Biochemist: The target is a MaoC dehydratase-like protein from Micromonosporaceae, possibly one domain of it: MADGDLLRVGDTLHLGKADWVFGDRSMTVRVSDIRYGLDDAESPVVGILATITSAGRDGRMAAIGVYKSALTRSGVVQRRQPLNGVDHPHS

The starting nanobody, numbered sequentially, is: EVQLVESGGGLVQAGGSLGLSCSASGLDISINIMGWYRQAPGKQREFVARIDKDGSTSYADTVKGRFTISRDNAKNTVYLQMNSLKPEDTAVYYCSSLSISFTLYWGQGTLVTVSS

Backbone model:
């Protein structure tokens, strides 16, 4: 019972073709806003606003329907912990 | 109530052509993402084509160059023209929409059988 554990603003998603609605390719996105569906048990989809980075450069923002089943699959959600800085040996 | 109704499926020989239609009611196709999926027996449903709100299109690699998605906003209808058909295109074809509220709608499907 933790919608924030499933997806949070700032998460990076590594989506395959089958992970998003009308998905035509793999892509990597950074979540800018969670617009719909995360806290609705009846919805199989989360609607997000995200920046697409898998096209080689940090590109445009898009509205994306992501299947909730994708969010629990290993390797899809990449989350950085609060208070953990960049990985460095002891600066 | 939203309804998506596909038509135009049937039996066709390899190399032939077939046009599918998807008539929408309760939903304005001009402001929603519309598209087609297909499902062959025993396989997972797969993306075929979409037409975005601005009219731009995208296709699965397996159909690119052979299939064309289009729409007629005045008739609230989406089309899939399928040319150079192959036996591996045999599937139930589904019209689908992802609405602005992120509700996912499906038609009941129309069967396309491509014989060699």
């Amino acid at each position: 019972m933790a919608d924030g554990d499933l997806l949070r603003v700032g998460d990076t998603l590594h989506l395959g073709k089958a992970d998003w609605v009308f998905g035509d390719r793999s892509m990597t996105v950074r979540v800018s806003d969670i617009r719909y569906g995360l806290d609705d048990a009846e919805s199989p989809v989360v609607g997000i606003l995200a920046t697409i980075t898998s096209a080689g450069r940090d590109g445009r923002m898009a509205a994306i329907g992501v299947y909730k089943s994708a969010l629990t699959r290993s390797g899809v959600v990449q989350r950085r912990q609060p208070l953990n800085g960049v990985d460095h040996p002891h600066s | 109530e939203v309804q998506l109704v596909e038509s135009g499926g049937g039996l066709v020989q390899a190399g032939g052509s077939l046009g599918l239609s998807c008539s929408a009611s309760g939903l304005d196709i001009s402001i929603n993402i519309m598209g087609w999926y297909r499902q062959a027996p025993g396989k997972q449903r797969e993306f075929v084509a979409r037409i975005d709100k601005d009219g731009s299109t995208s296709y699965a690699d397996t159909v690119k160059g052979r299939f064309t998605i289009s729409r007629d906003n005045a008739k609230n209808t989406v089309y899939l023209q399928m040319n150079s058909l192959k036996p591996e295109d045999t599937a139930v074809y589904y019209c689908s929409s992802l609405s602005i509220s992120f509700t996912l709608y499906w038609g009941q499907g129309t069967l396309v059988t491509v014989s060699s």

Structural biologist: All structures and binding effects here come from computer prediction, not from laboratory measurement.

Biochemist: The first step is Ser101→Asp/Phe102→Gln/Leu104→Ile, in the binder's CDR3. Ser101 grazes target Tyr36, Phe102 lies against target Arg35, Tyr36, Gly47 and Ala63, and Leu104 meets target Val21. Does this variant hold on more tightly?

Structural biologist: Seemingly not; its predicted grip loosens sharply, and no reliable binding arrangement emerges. Losing the broad aromatic contact may matter, but the three effects can't be separated.

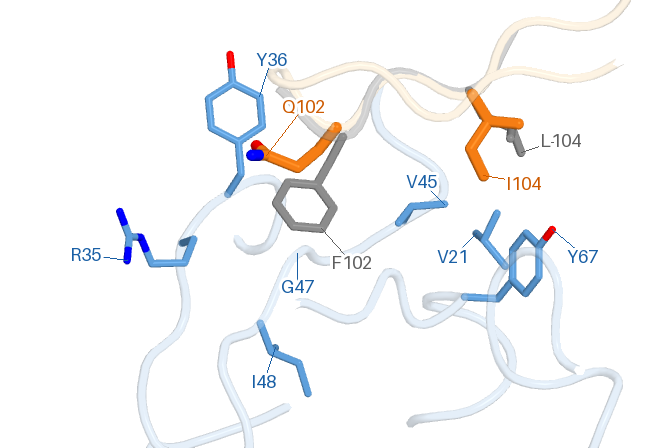
Phe102→Gln/Leu104→Ile overlaid on the earlier pose near target Val21, Arg35 and Tyr36, with old side chains gray, new ones orange and target residues blue. Each close-up shows one of several predicted models, with close polar atoms joined by dashes; the text counts only contacts that most of the models share.

Biochemist: Consider Ser58→His/Ser96→Asp/Leu98→Ser. Ser58 in CDR2 hydrogen-bonds to target Asp24, while CDR3's Ser96 and Leu98 rest on target Phe22 and Val21 respectively. Does it raise, lower or preserve binding?

Structural biologist: Lowers it greatly in the prediction, leaving the placement uncertain. Added charge and polarity probably suit those two hydrophobic target residues poorly.

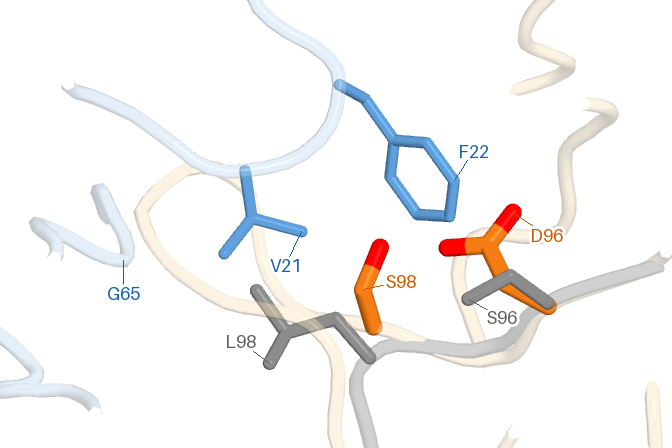
Leu98→Ser/Ser96→Asp overlaid on the earlier pose near target Val21 and Phe22.

Biochemist: Gly35 in CDR1 just reaches target Phe22, Tyr59 in CDR2 brushes target Asp24, and Leu98 covers target Val21. Would Gly35→Phe/Tyr59→Asn/Leu98→Asp be a gain or a loss?

Structural biologist: A large predicted loss, without a dependable pose. Crowding at 35 or a charge against Val21 could each contribute.

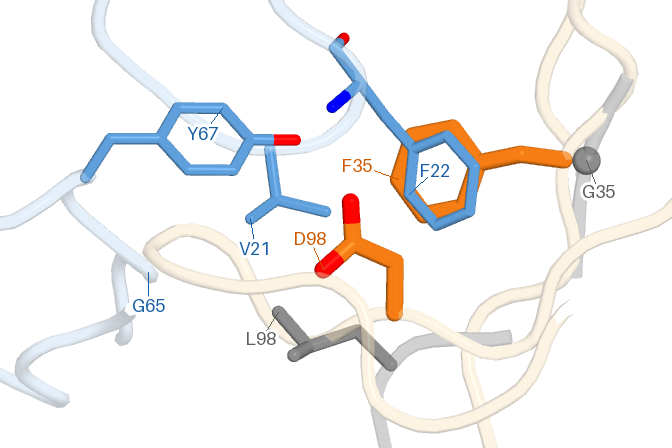
Leu98→Asp/Gly35→Phe overlaid on the earlier pose near target Val21 and Phe22.

Biochemist: Ser101 hardly reaches target Tyr36. What's the verdict on Ser101→Arg alone?

Structural biologist: Favourable: predicted binding improves, and this becomes the running best. Arginine both lies against Tyr36 and hydrogen-bonds to it, so its length and polar tip probably supply what serine couldn't.

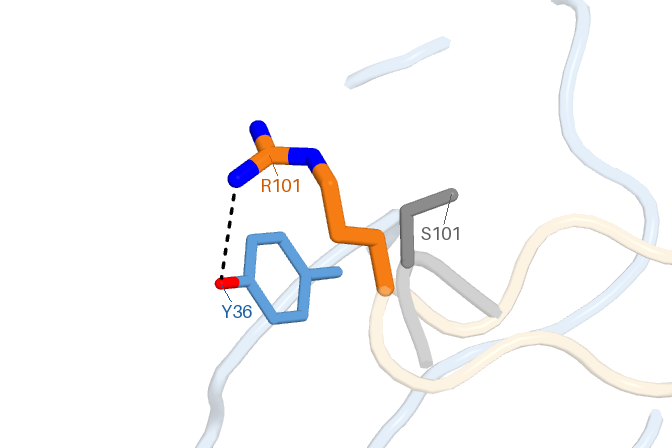
Ser101→Arg beside target Tyr36.

Biochemist: Ile29 in CDR1 has no lasting target contact. Would Ile29→Val tighten or loosen the grip?

Structural biologist: Neither, the prediction suggests. Valine also makes no lasting contact, which fits a modest trim outside the interface. Ile29 stays.

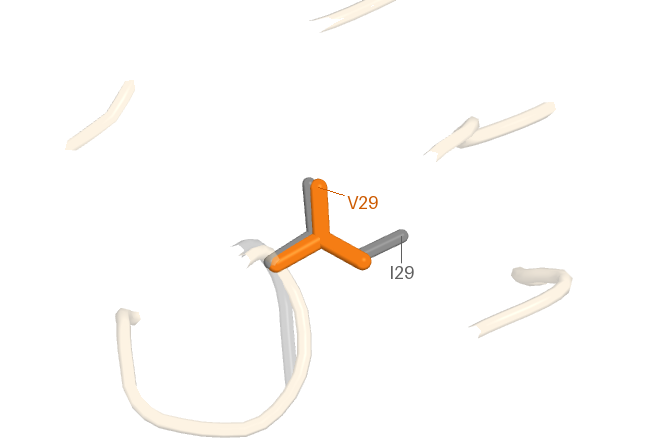
Ile29→Val, with no target residue close enough to draw.

Biochemist: Arg50 in CDR2 leans on target Phe22, hydrogen-bonds to its backbone and forms a salt bridge with target Asp24, though the positive target Arg25 is close. Does the Arg50→Lys variant hold on more tightly?

Structural biologist: Seemingly not; its predicted grip stays similar. Lysine keeps those attractive contacts, probably because it too is long and positive. Elsewhere, binder Asp61 gains a salt bridge to target Lys17, Arg101 loses its packing on Tyr36, and Phe102 trades target Gly65 for Arg35. The running best keeps Arg50.

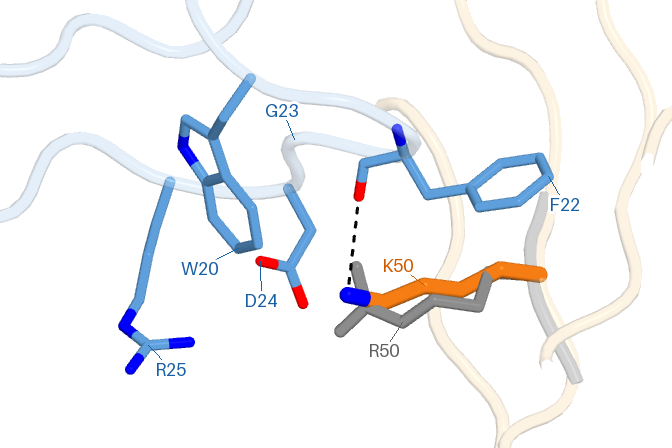
Arg50→Lys near target Phe22, Asp24 and Arg25.

Biochemist: Consider Ser97→Gly/Arg101→Ile/Phe102→Leu in CDR3. Ser97 skims target Phe22, Arg101 bonds to target Tyr36, and Phe102 now covers target Tyr36, Gly47, Ala63, Ile64 and Gly65. What happens to binding?

Structural biologist: It falls steeply in the prediction, with no convincing pose. Isoleucine can't make arginine's hydrogen bond, leucine lacks a flat ring, and glycine may loosen the loop; any could matter.

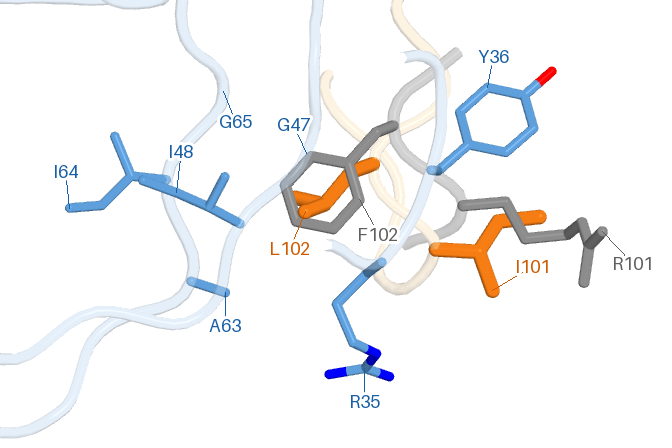
Phe102→Leu/Arg101→Ile near target Tyr36, Gly47 and Ala63.

Biochemist: Gly35 sits just by target Phe22, and Leu104 now only brushes target Val21, Val45 and Tyr67. Would Gly35→Lys/Leu104→Lys be a gain or a loss?

Structural biologist: A heavy predicted loss, with the binder's position unresolved. Both replacements bring long, charged side chains toward largely hydrophobic surroundings, which is probably costly.

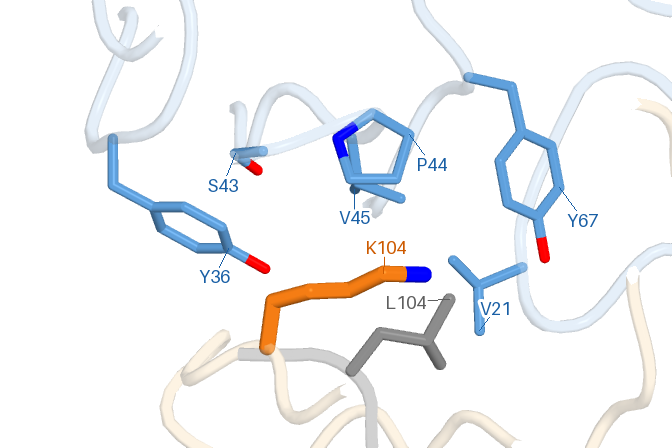
Leu104→Lys near target Val21, Val45 and Tyr67.

Biochemist: What's the verdict on Ser97→Asn/Arg101→Phe, where serine grazes target Phe22 and arginine engages target Tyr36?

Structural biologist: Unfavourable, with much weaker predicted binding and no trustworthy pose. Phenylalanine gives up the hydrogen bond, though asparagine could also disturb the loop.

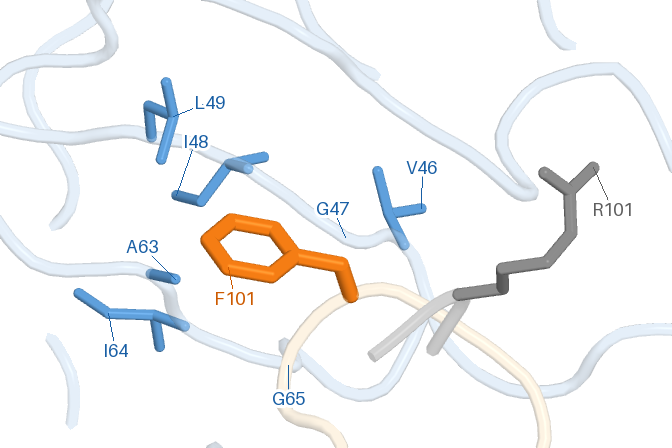
Arg101→Phe overlaid on the earlier pose near target Gly47, Ile48 and Ala63.

Biochemist: Arg50 holds target Phe22 and Asp24, Arg101 holds target Tyr36, and Phe102 covers the patch around target Gly47. Would Arg50→Tyr/Arg101→Phe/Phe102→Tyr tighten or loosen the grip?

Structural biologist: Loosen it greatly, by the prediction, and no clear pose remains. Aromatic bulk apparently doesn't make up for two arginines and their polar contacts, though the hydroxyl at 102 may share the blame.

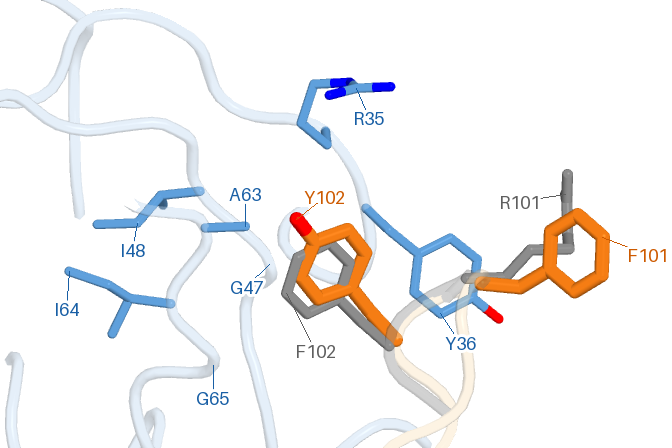
Phe102→Tyr/Arg101→Phe near target Tyr36, Gly47 and Ala63.

Biochemist: Ser97 lightly touches target Phe22, and Phe102 rests on that same Gly47 patch. Does the Ser97→Asp/Phe102→Tyr variant hold on more tightly?

Structural biologist: Seemingly not; its modelled grip is far looser and its placement unreliable. The extra hydroxyl may not fit, or aspartate may be unwelcome near Phe22.

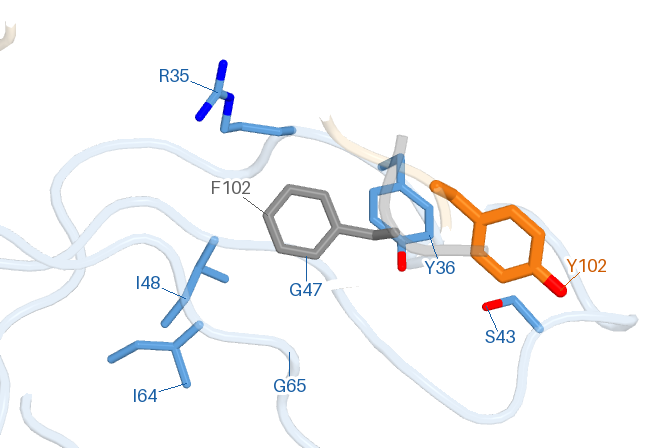
Phe102→Tyr near target Tyr36, Gly47 and Gly65.

Biochemist: Consider Gly35→Leu alone, where glycine scarcely meets target Phe22. Does it raise, lower or preserve binding?

Structural biologist: Lowers it drastically in the prediction, with no settled pose. Glycine probably leaves room for Phe22, which would also fit the results with phenylalanine and lysine here. A light contact needn't mean spare space.

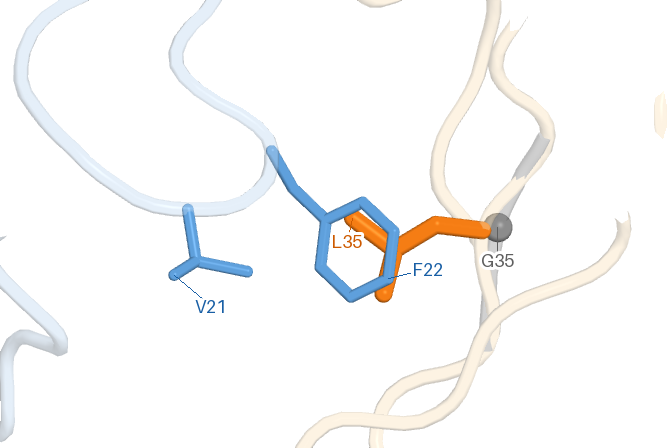
Gly35→Leu overlaid on the earlier pose near target Val21 and Phe22.

Biochemist: Would Arg50→Gln be a gain or a loss, given arginine's contacts with target Phe22 and Asp24?

Structural biologist: A large predicted loss, without a credible pose. Glutamine can hydrogen-bond but is shorter and uncharged. Since lysine is tolerated, a positive charge reaching Asp24 looks important.

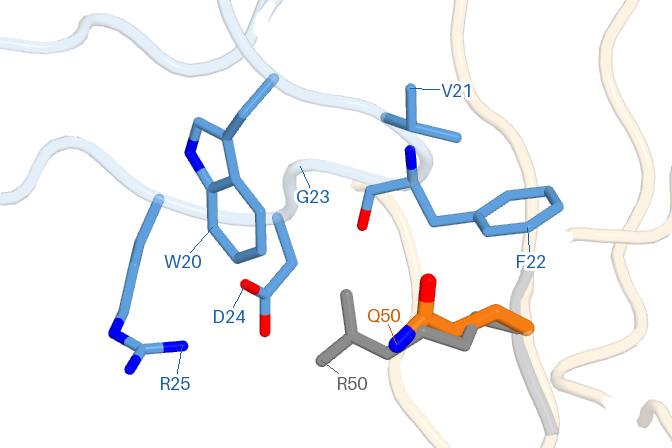
Arg50→Gln overlaid on the earlier pose near target Phe22, Asp24 and Arg25.

Biochemist: What's the verdict on Asp28→Thr/Ile29→Val/Ile31→Thr, at three CDR1 positions with no persistent target contact?

Structural biologist: Favourable: predicted binding improves, and all three join the running best. The new residues make no persistent contact either, so contacts don't explain it. Ile29→Val alone changes little, suggesting the threonines or the combination matter.

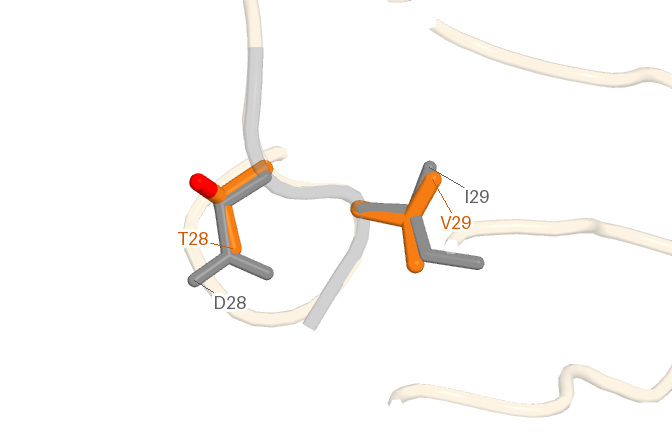
Asp28→Thr/Ile29→Val, with no target residue near enough to show.

Biochemist: Ser58 touches and hydrogen-bonds to target Asp24, while Ser99 in CDR3 has no regular contact. Would Ser58→Ala/Ser99→Asp tighten or loosen the grip?

Structural biologist: Tighten it, the prediction says, and both enter the running best. Alanine still rests against Asp24, so the hydrogen bond seems dispensable. Asp99 gains no regular contact, leaving the improvement unexplained and the credit unassigned.

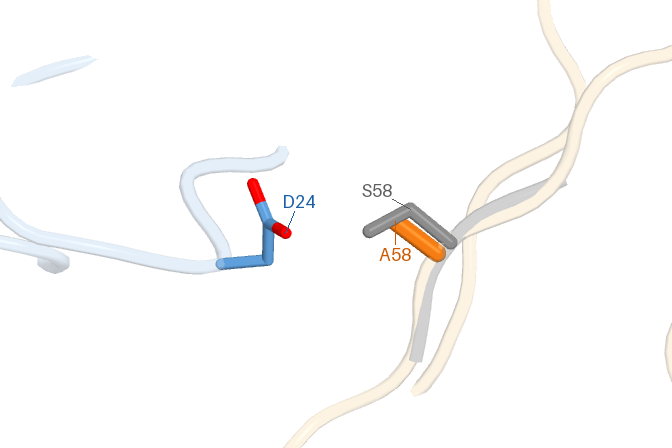
Ser58→Ala beside target Asp24.

Biochemist: Ile33 in CDR1 presses on target Phe22, Tyr59 brushes target Asp24, and Ser97 skims Phe22. Does the Ile33→Val/Tyr59→Phe/Ser97→Asn variant hold on more tightly?

Structural biologist: Seemingly not; its predicted grip weakens greatly, and the pose is uncertain. Valine may cover Phe22 less well, but Asn97 also appears in an earlier losing variant, and neither is isolated.

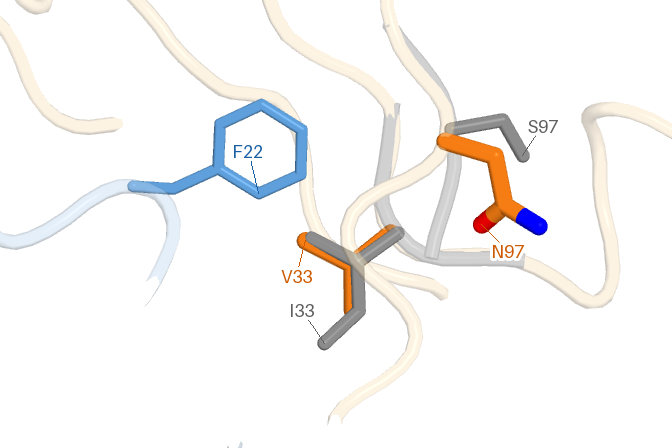
Ile33→Val/Ser97→Asn overlaid on the earlier pose near target Phe22.

Biochemist: Which design is best overall?

Structural biologist: The one carrying Asp28→Thr/Ile29→Val/Ile31→Thr/Ser58→Ala/Ser99→Asp/Ser101→Arg. It is predicted to bind far better than the start, with moderate confidence in its interface: EVQLVESGGGLVQAGGSLGLSCSASGLTVSTNIMGWYRQAPGKQREFVARIDKDGSTAYADTVKGRFTISRDNAKNTVYLQMNSLKPEDTAVYYCSSLDIRFTLYWGQGTLVTVSS

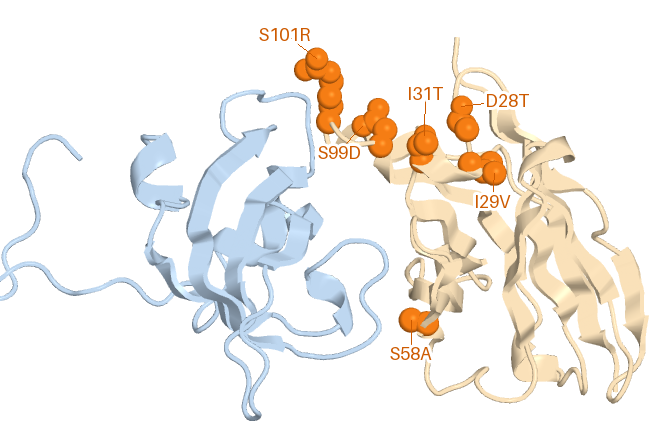
The final complex, with the target pale blue, the binder pale orange and side chains that differ from the start as orange spheres.

Biochemist: What does this target want from a binder?

Structural biologist: The predictions favor enclosing the target's Val21–Asp24 loop. Binder Ile33, Ser96 and framework residues Tyr37 and Phe47 surround Phe22, while Leu98 covers Val21. Tyr37 also hydrogen-bonds to Phe22's backbone and to target Tyr67. Position 50 needs a long, positive side chain, arginine or lysine, to reach that backbone and Asp24; alanine suffices at 58. On the target's strands, the predictions favor Arg101 against Tyr36 and Phe102 across the Gly47 patch.

They argue against bulk at 35 and a neutral residue at 50. Replacing Ser97, Leu98, Phe102 or Leu104 also looks risky, especially by adding charge or polarity near hydrophobic surfaces, although that evidence comes only from combined replacements.